The target is a lipocalin-like domain-containing protein from Nonlabens, possibly a single domain of it: MEVLSGIWKGYYEYGLGYDLPYFGERVKIEYHLDFKNFNLTGTTYEEPSEFSVDSKGSIDGFIEDTLVSFTKKYPIYPTVNENGSIELKPGELIVNHTGYYDRERQSIYGLWTINNPDTVNEEYEMQQSEGIWLVSKE

The starting design is a 72-residue minibinder: MRELRRRFEADGVIIEIYEYDGYTVIEELYQDDGESLVYELDFYNDDDDLVIEYTTRHDFDTGEVEKSFEDF

The predicted pose of the binder on its target:
Amino acid sequence: MEVLSGIWKGYYEYGLGYDLPYFGERVKIEYHLDFKNFNLTGTTYEEPSEFSVDSKGSIDGFIEDTLVSFTKKYPIYPTVNENGSIELKPGELIVNHTGYYDRERQSIYGLWTINNPDTVNEEYEMQQSEGIWLVSKE
Amino acid sequence: MRELRRRFEADGVIIEIYEYDGYTVIEELYQDDGESLVYELDFYNDDDDLVIEYTTRHDFDTGEVEKSFEDF
């Protein structure tokens, strides 16, 4: 009945808006999803690496027909230092996901985006970061 | 700095066109013949010449990823 509920594994990849060493790098992920009445909820896990967010996240959104839309939230807030390194502090990182459900492959995939909430001035809108993601049901 | 000019979404395909740092950037995400998922960034200069291309391809059958970067 609820074919979508379960464990989904895949990756996200850093894309437009990132510099090296992040651009093009992938992070292996595991989403534990619950799907009911078009609502999608769950928890996220990342394989620890140089590029991962070392925190569990939560998912809240929907899948309707082939359309997928959800937010992933981490209880941390990344800060980019002047040397380009990332420092994680308490806060809330919100990552928006849009994409598609491929029923034949039991996969969902798309683009993710972050609007950097650090900067509420006009310059903030120019710091949008994004990438791709793909997870498949086991 | 990065300005979205156009976004197109249809049945598993996402195409976005940005103005970014003097480039026109076409960002695409699509399936290639149902065999792979492709993410592509194409950068065009002021003369509409393609000058940079980044592509990543995920093969659905093997799980392998190929990446290419070209500077024209």

The site lies mostly on the target's β-strands. It offers nonpolar and aromatic side chains, including L16, F23, Y100, Y109, L111, I132 and L134, interspersed with the acidic E13, D102, E125 and E130 and the basic R26 and R105. The binder faces it with six strands and their loops. All structures here are computed, and the binding outcomes are judged from those models rather than measured. Each variant is made from the running best, initially the starting design, and compared with it. Swaps always refer to the binder.

The first variant is L37M/T56K. Binder L37, on strand 4, packs against target Y109 and L134, while T56, on strand 5, hydrogen-bonds to target E13. The pair is predicted to weaken binding greatly and is dropped. No reliable bound arrangement emerges, so there are no new contacts to inspect. Lysine might seem a natural partner for a glutamate, but its length could be awkward where threonine fits; the methionine could equally be responsible.

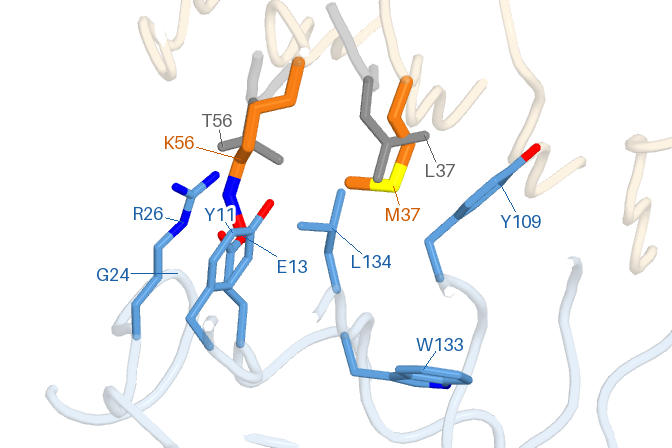
L37M/T56K near target E13, Y109 and L134, with old side chains in gray, new ones in orange and target residues in blue. Throughout, dashed lines are the polar contacts of just the one model drawn; the discussion ignores those that don't recur across predictions.

In G12L/V13T, the loop glycine being replaced hydrogen-bonds through its backbone to target Y109, and the strand 2 valine only grazes target Y100. Predicted binding is essentially unchanged, and neither swap is kept. The leucine preserves the backbone bond and packs on target Y100, to which the backbones of binder A10 and T13 now hydrogen-bond. Extra contacts in a model need not bring an advantage.

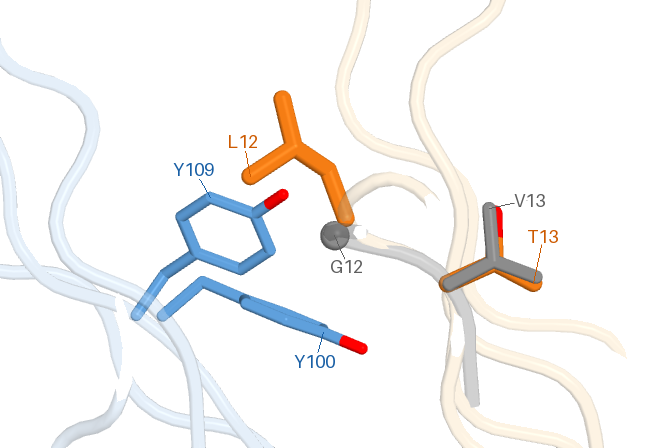
G12L/V13T beside target Y100 and Y109.

D11I changes a neighboring loop residue that has only marginal contact with target Y100. This swap is predicted to weaken binding and is set aside. The isoleucine merely brushes target T66 and Y100. Binder E9 and A10 gain hydrogen bonds to that tyrosine, while binder R2 loses one to the backbone of target Q128. The contacts give no clear explanation, though a branched, nonpolar residue may suit an exposed turn less well than aspartate.

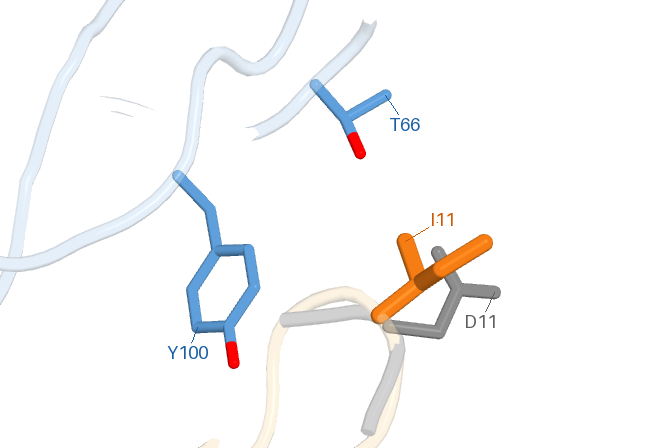
D11I with target T66 and Y100.

Y39R replaces a strand 4 tyrosine that rests on target L111 and I132. Weaker binding is predicted, so the tyrosine stays. The arginine forms a salt bridge with target E13 and still touches I132, but leaves L111, and binder R2 loses contacts too. A charge pair apparently does not repay the loss of a broad ring over nonpolar surface.

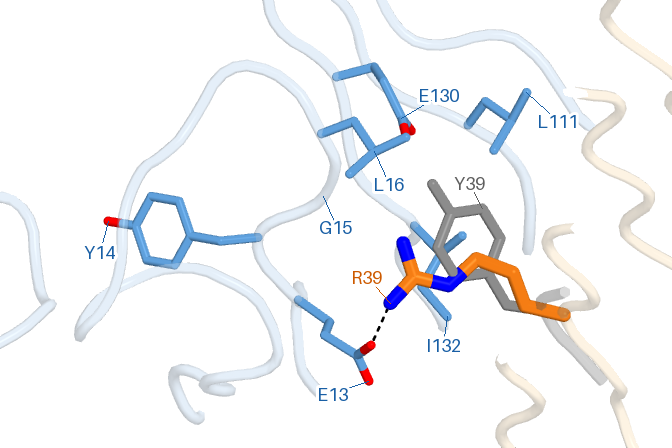
Y39R among target E13, L111 and I132.

Binder Q31, on strand 3, hydrogen-bonds to target D102 and Y109 and also packs on the latter. The swap Q31Y is predicted to weaken binding and is not retained. The tyrosine lies against target R105 instead, giving up the glutamine's contacts. A flexible amide, able both to donate and to accept hydrogen bonds, probably matches this polar spot better than a bulky ring.

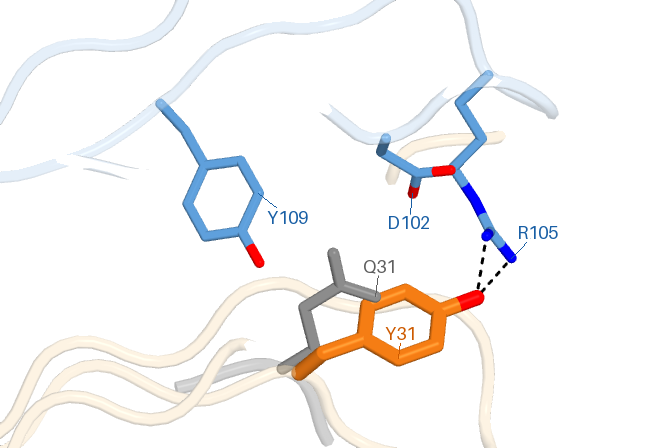
Q31Y with target D102, R105 and Y109.

At the binder's N-terminus, M1E replaces a methionine that scarcely reaches target M126. Predicted binding holds steady, and the running best stands. The glutamate sits near the like charge of target E125, but a mobile, exposed chain end can presumably accommodate that repulsion.

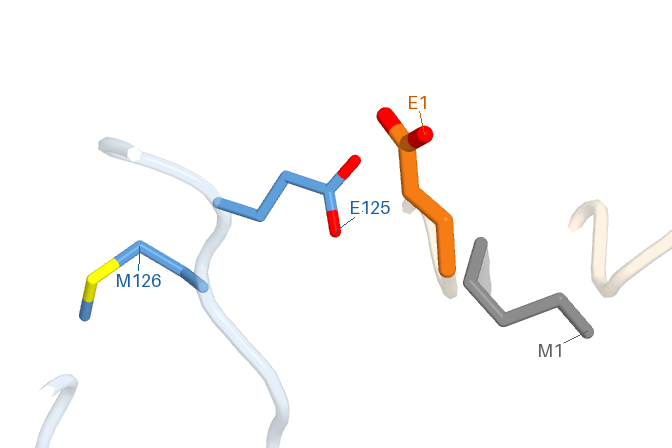
M1E near target E125 and M126.

R7M removes a strand 1 arginine that hydrogen-bonds to target T98. The models predict no real change in binding, and the swap is left behind. Methionine finds no lasting partner, while binder E16 and E27 settle against target L111. Either the lost bond is worth little or the new packing offsets it.

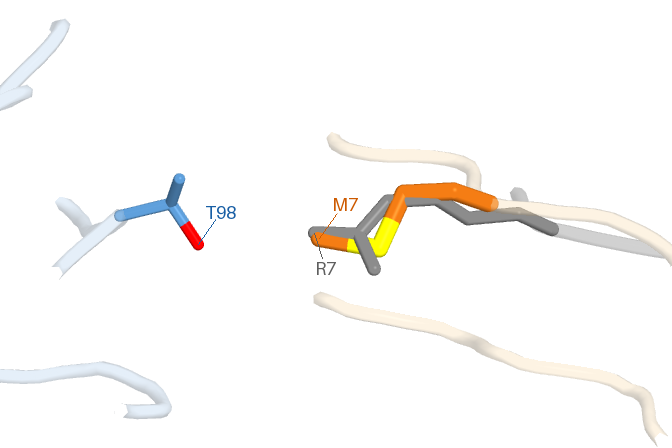
R7M beside target T98.

M1Y puts an aromatic ring in place of the terminal methionine and its faint contact with target M126. Binding is predicted to stay about the same, so methionine remains. The ring only skims target Y124. Binder R2 loses its hydrogen bond to target Q128 here as well, which cautions against blaming that loss alone for earlier setbacks.

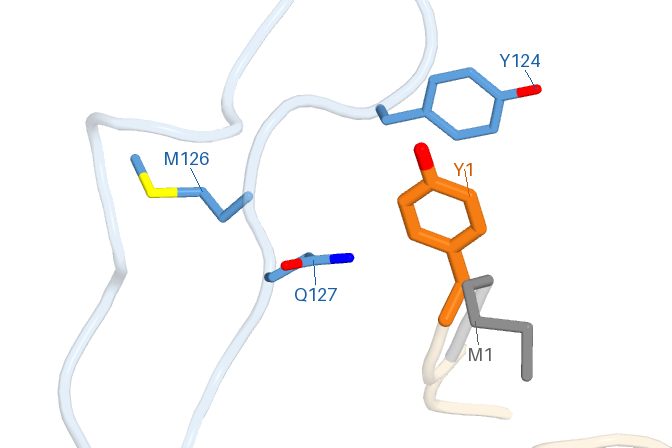
M1Y with target Y124, M126 and Q127.

R2L/F43Y alters strands 1 and 4. Binder R2 packs on target L16 and Q128 and hydrogen-bonds to their backbones, whereas F43 just grazes target L16. The combination is predicted to strengthen binding and becomes the running best. Binder L2 packs against target L16, G17, Q127 and S129, and Y43 rests on L16. Backbone-to-backbone hydrogen bonds now join binder L2 to target Q127 and binder L4 to target E125, although binder R7 lets go of target T98. Leucine may let the first strand lie close enough to pair with the target's backbone, but this variant alone cannot separate the two swaps.

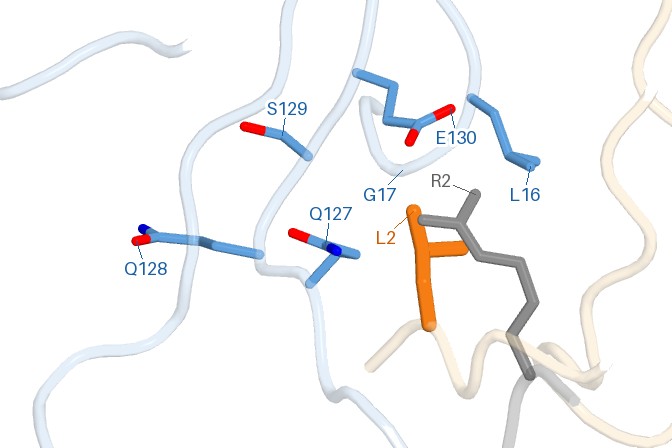
R2L among target L16, G17, Q127, Q128 and S129.

E3D/R7Q stays within strand 1, where E3 packs on target Y124 and M126 and R7 now lightly touches target E125 and Q127. The prediction for binding hardly moves, and the pair is not adopted. Neither new side chain holds a steady contact, and binder L2 loses its backbone bond to target Q127 while gaining packing on Q128. This end of the interface seems able to rearrange at little cost.

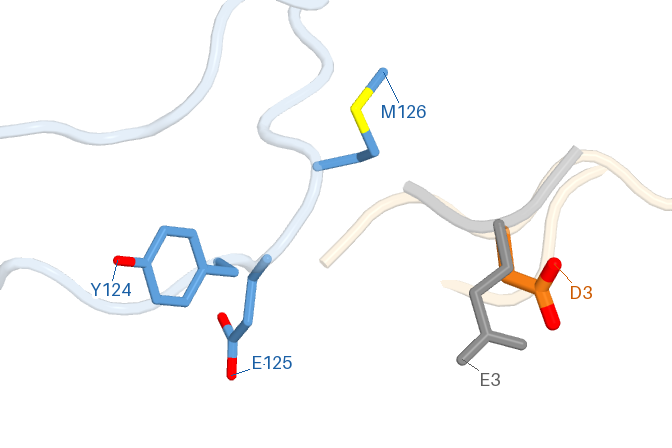
E3D near target Y124, E125 and M126.

In E27Y/L37K, the strand 3 glutamate being replaced packs on target L16 and L111, close to the like charge of target E130, and the leucine covers target Y109 and L134. A large weakening of binding is predicted, and the variant is discarded. The models settle on no trustworthy complex. Burying a lysine against nonpolar residues is a plausible cause, though the tyrosine may share the blame.

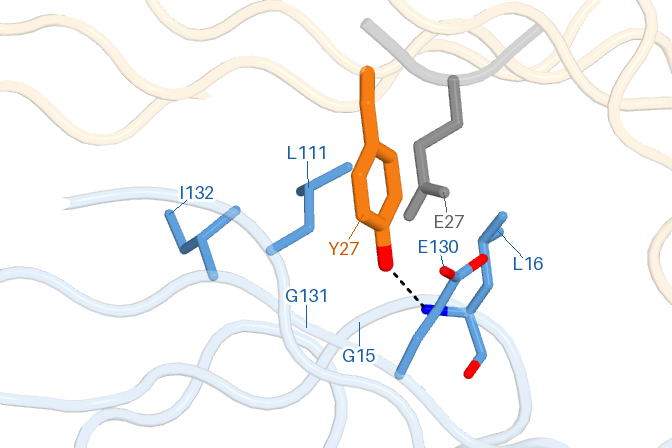
E27Y with target L16, L111, E130 and I132.

L2V/E16I shortens the leucine that lies along target L16, G17, Q127 and S129, and removes a strand 2 glutamate near target E130. Together the swaps are predicted to weaken binding, so both are dropped. Isoleucine packs on target L111, but valine makes only glancing contact with target M126 and Q127, and the backbone bonds from binder positions 2 and 4 disappear. Valine may be too short to anchor the strand, although its effect is not isolated.

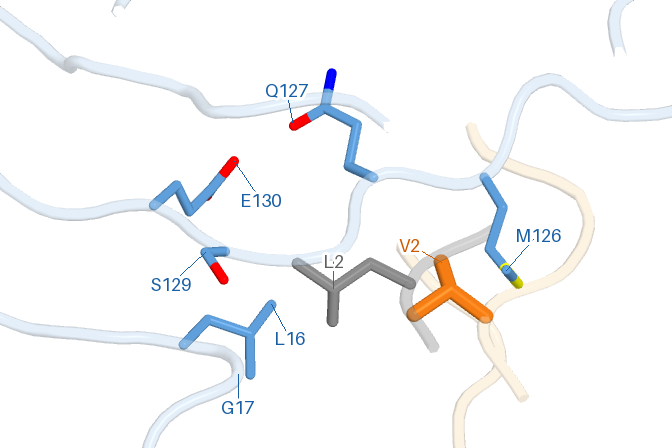
L2V beside target L16, G17, M126, Q127 and S129.

G12N revisits the loop glycine whose backbone bonds to target Y109. It leaves predicted binding much as it was and is not carried forward. Asparagine gives up that bond and packs on target Y100, which also gains a hydrogen bond from the backbone of binder V13. The loop appears to have comparable ways of meeting these tyrosines.

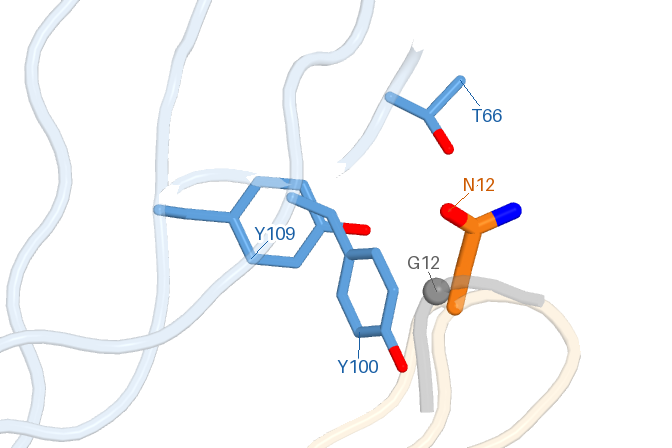
G12N with target T66, Y100 and Y109.

Y20F/E27Y takes the hydroxyl from a strand 2 tyrosine lying on target L16 and G17, and again replaces the glutamate beside target L111 and E130. This variant is predicted to weaken binding sharply and is rejected. Binder F20 has no steady contact, Y27 packs on target L111, E130 and I132, and binder L2 slips off target Q127 and S129. E27Y has now appeared in two large predicted losses, suggesting that its ring disturbs the fit, but it has not been tested alone.

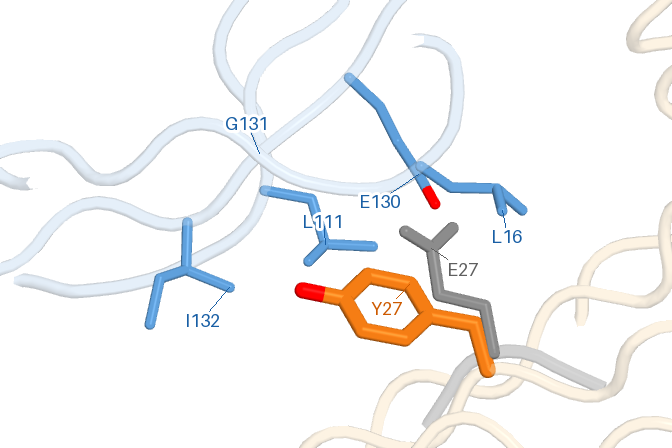
E27Y against target L111, E130 and I132.

E3A trims the strand 1 glutamate that packs on target Y124 and M126. No appreciable difference in binding is predicted, and the glutamate is kept. Alanine still touches target M126. Taken with the aspartate variant, this suggests that the long side chain contributes little.

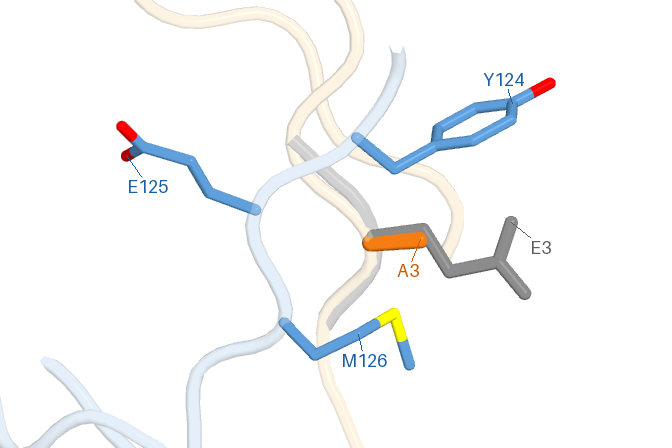
E3A near target Y124, E125 and M126.

Y18K/Q31Y changes two hydrogen-bonding residues. Binder Y18, on strand 2, packs on target L16, Q127 and E130 and bonds to E130; Q31 bonds to target D102 and Y109. The pair is predicted to weaken binding and goes no further. Lysine makes a salt bridge with target E130 but no longer touches Q127, and binder L2 loses its backbone bond there. This time Y31 reaches target D102 and packs on Y109, yet still lacks the hydrogen bond to Y109. Since Q31Y was unfavorable alone, the lysine's own effect is uncertain.

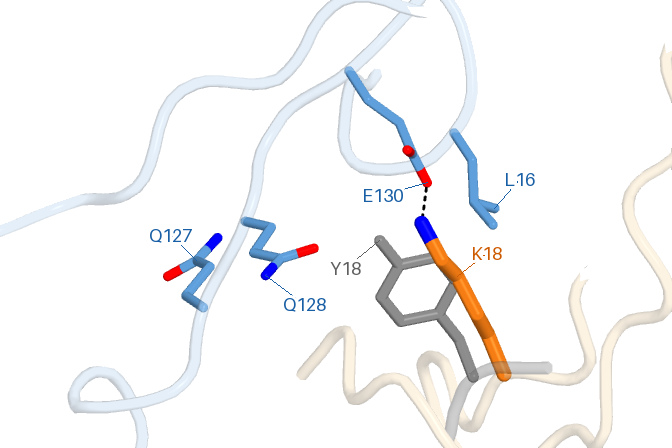
Y18K with target L16, Q127, Q128 and E130.

Y43F restores the original phenylalanine where tyrosine now packs on target L16. The reversal is predicted to strengthen binding and gives a new running best. Phenylalanine keeps that packing; elsewhere, binder K67 regains a salt bridge with target E13 as T56 loses its hydrogen bond to it. The hydroxyl may have been an unpartnered polar group in a nonpolar spot. With R2L now the only difference from the start, the earlier gain can be credited to the leucine.

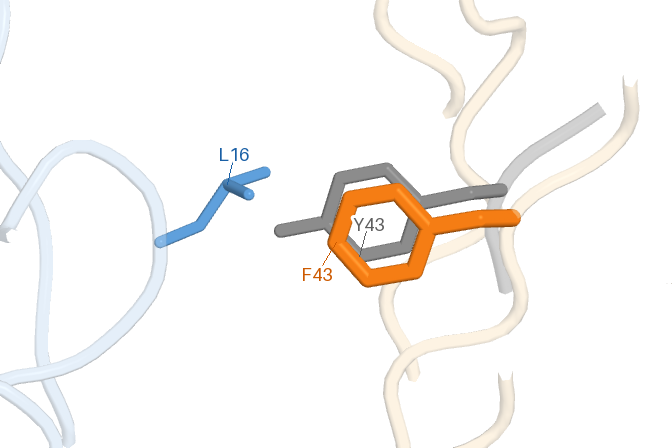
Y43F beside target L16.

E16R reverses the charge of a binder residue that now packs on target L111, close to target E130. Binding is predicted to strengthen, and the swap is kept. Arginine maintains the packing, forms a salt bridge with target E130 and hydrogen-bonds to target T113. Binder R7 also gains a salt bridge with target E125. The likely benefit is that repulsion becomes attraction while the arginine's hydrocarbon stem still covers the leucine.

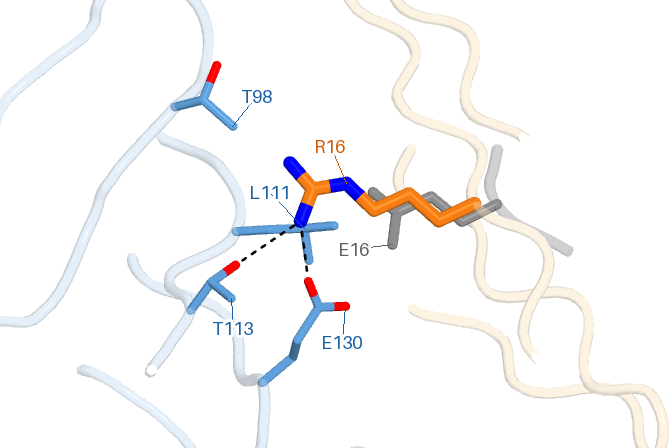
E16R among target T98, L111, T113 and E130.

The best design overall carries R2L/E16R. Its interface is modelled with confidence, and it is predicted to bind far more strongly than the start: MLELRRRFEADGVIIRIYEYDGYTVIEELYQDDGESLVYELDFYNDDDDLVIEYTTRHDFDTGEVEKSFEDF

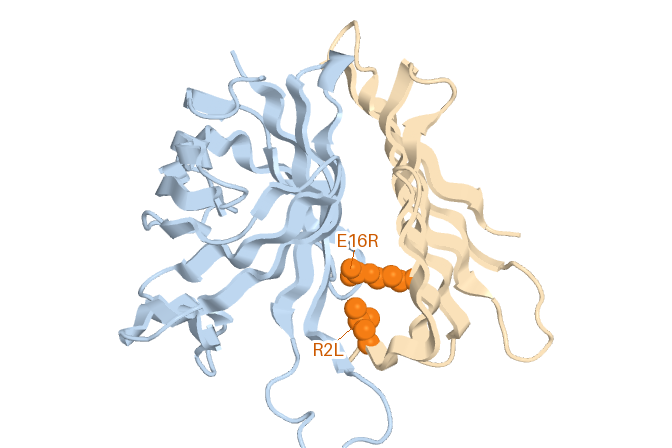
The whole final complex, with the target in pale blue, the binder in pale orange and side chains that differ from the start as orange spheres.

Against this target, the predictions favor a nonpolar center bordered by well-placed polar groups. Binder position 2 does best with leucine, which packs near target L16 and appears to help strand 1 pair with the backbone of target E125 and Q127. Position 16 favors arginine, reaching across target L111 to E130 and T113. Position 43 prefers phenylalanine to tyrosine against target L16, position 39 prefers tyrosine to arginine over target L111 and I132, and position 31 prefers glutamine to tyrosine between target D102 and Y109.

Binder Y18, Y20, E27, L37 and T56 are worth preserving, though the evidence comes only from paired swaps. Binder I14, L29, L41, H58 and F60 also line the modelled interface but are untested. Positions 1, 3, 7, 12 and 13 tolerate the swaps tried without a predicted gain. The models argue against isoleucine in the loop at position 11 and, less directly, against valine at 2, tyrosine at 27 and lysine at 37. A new salt bridge looks most useful where it replaces a repulsion and leaves the existing packing intact.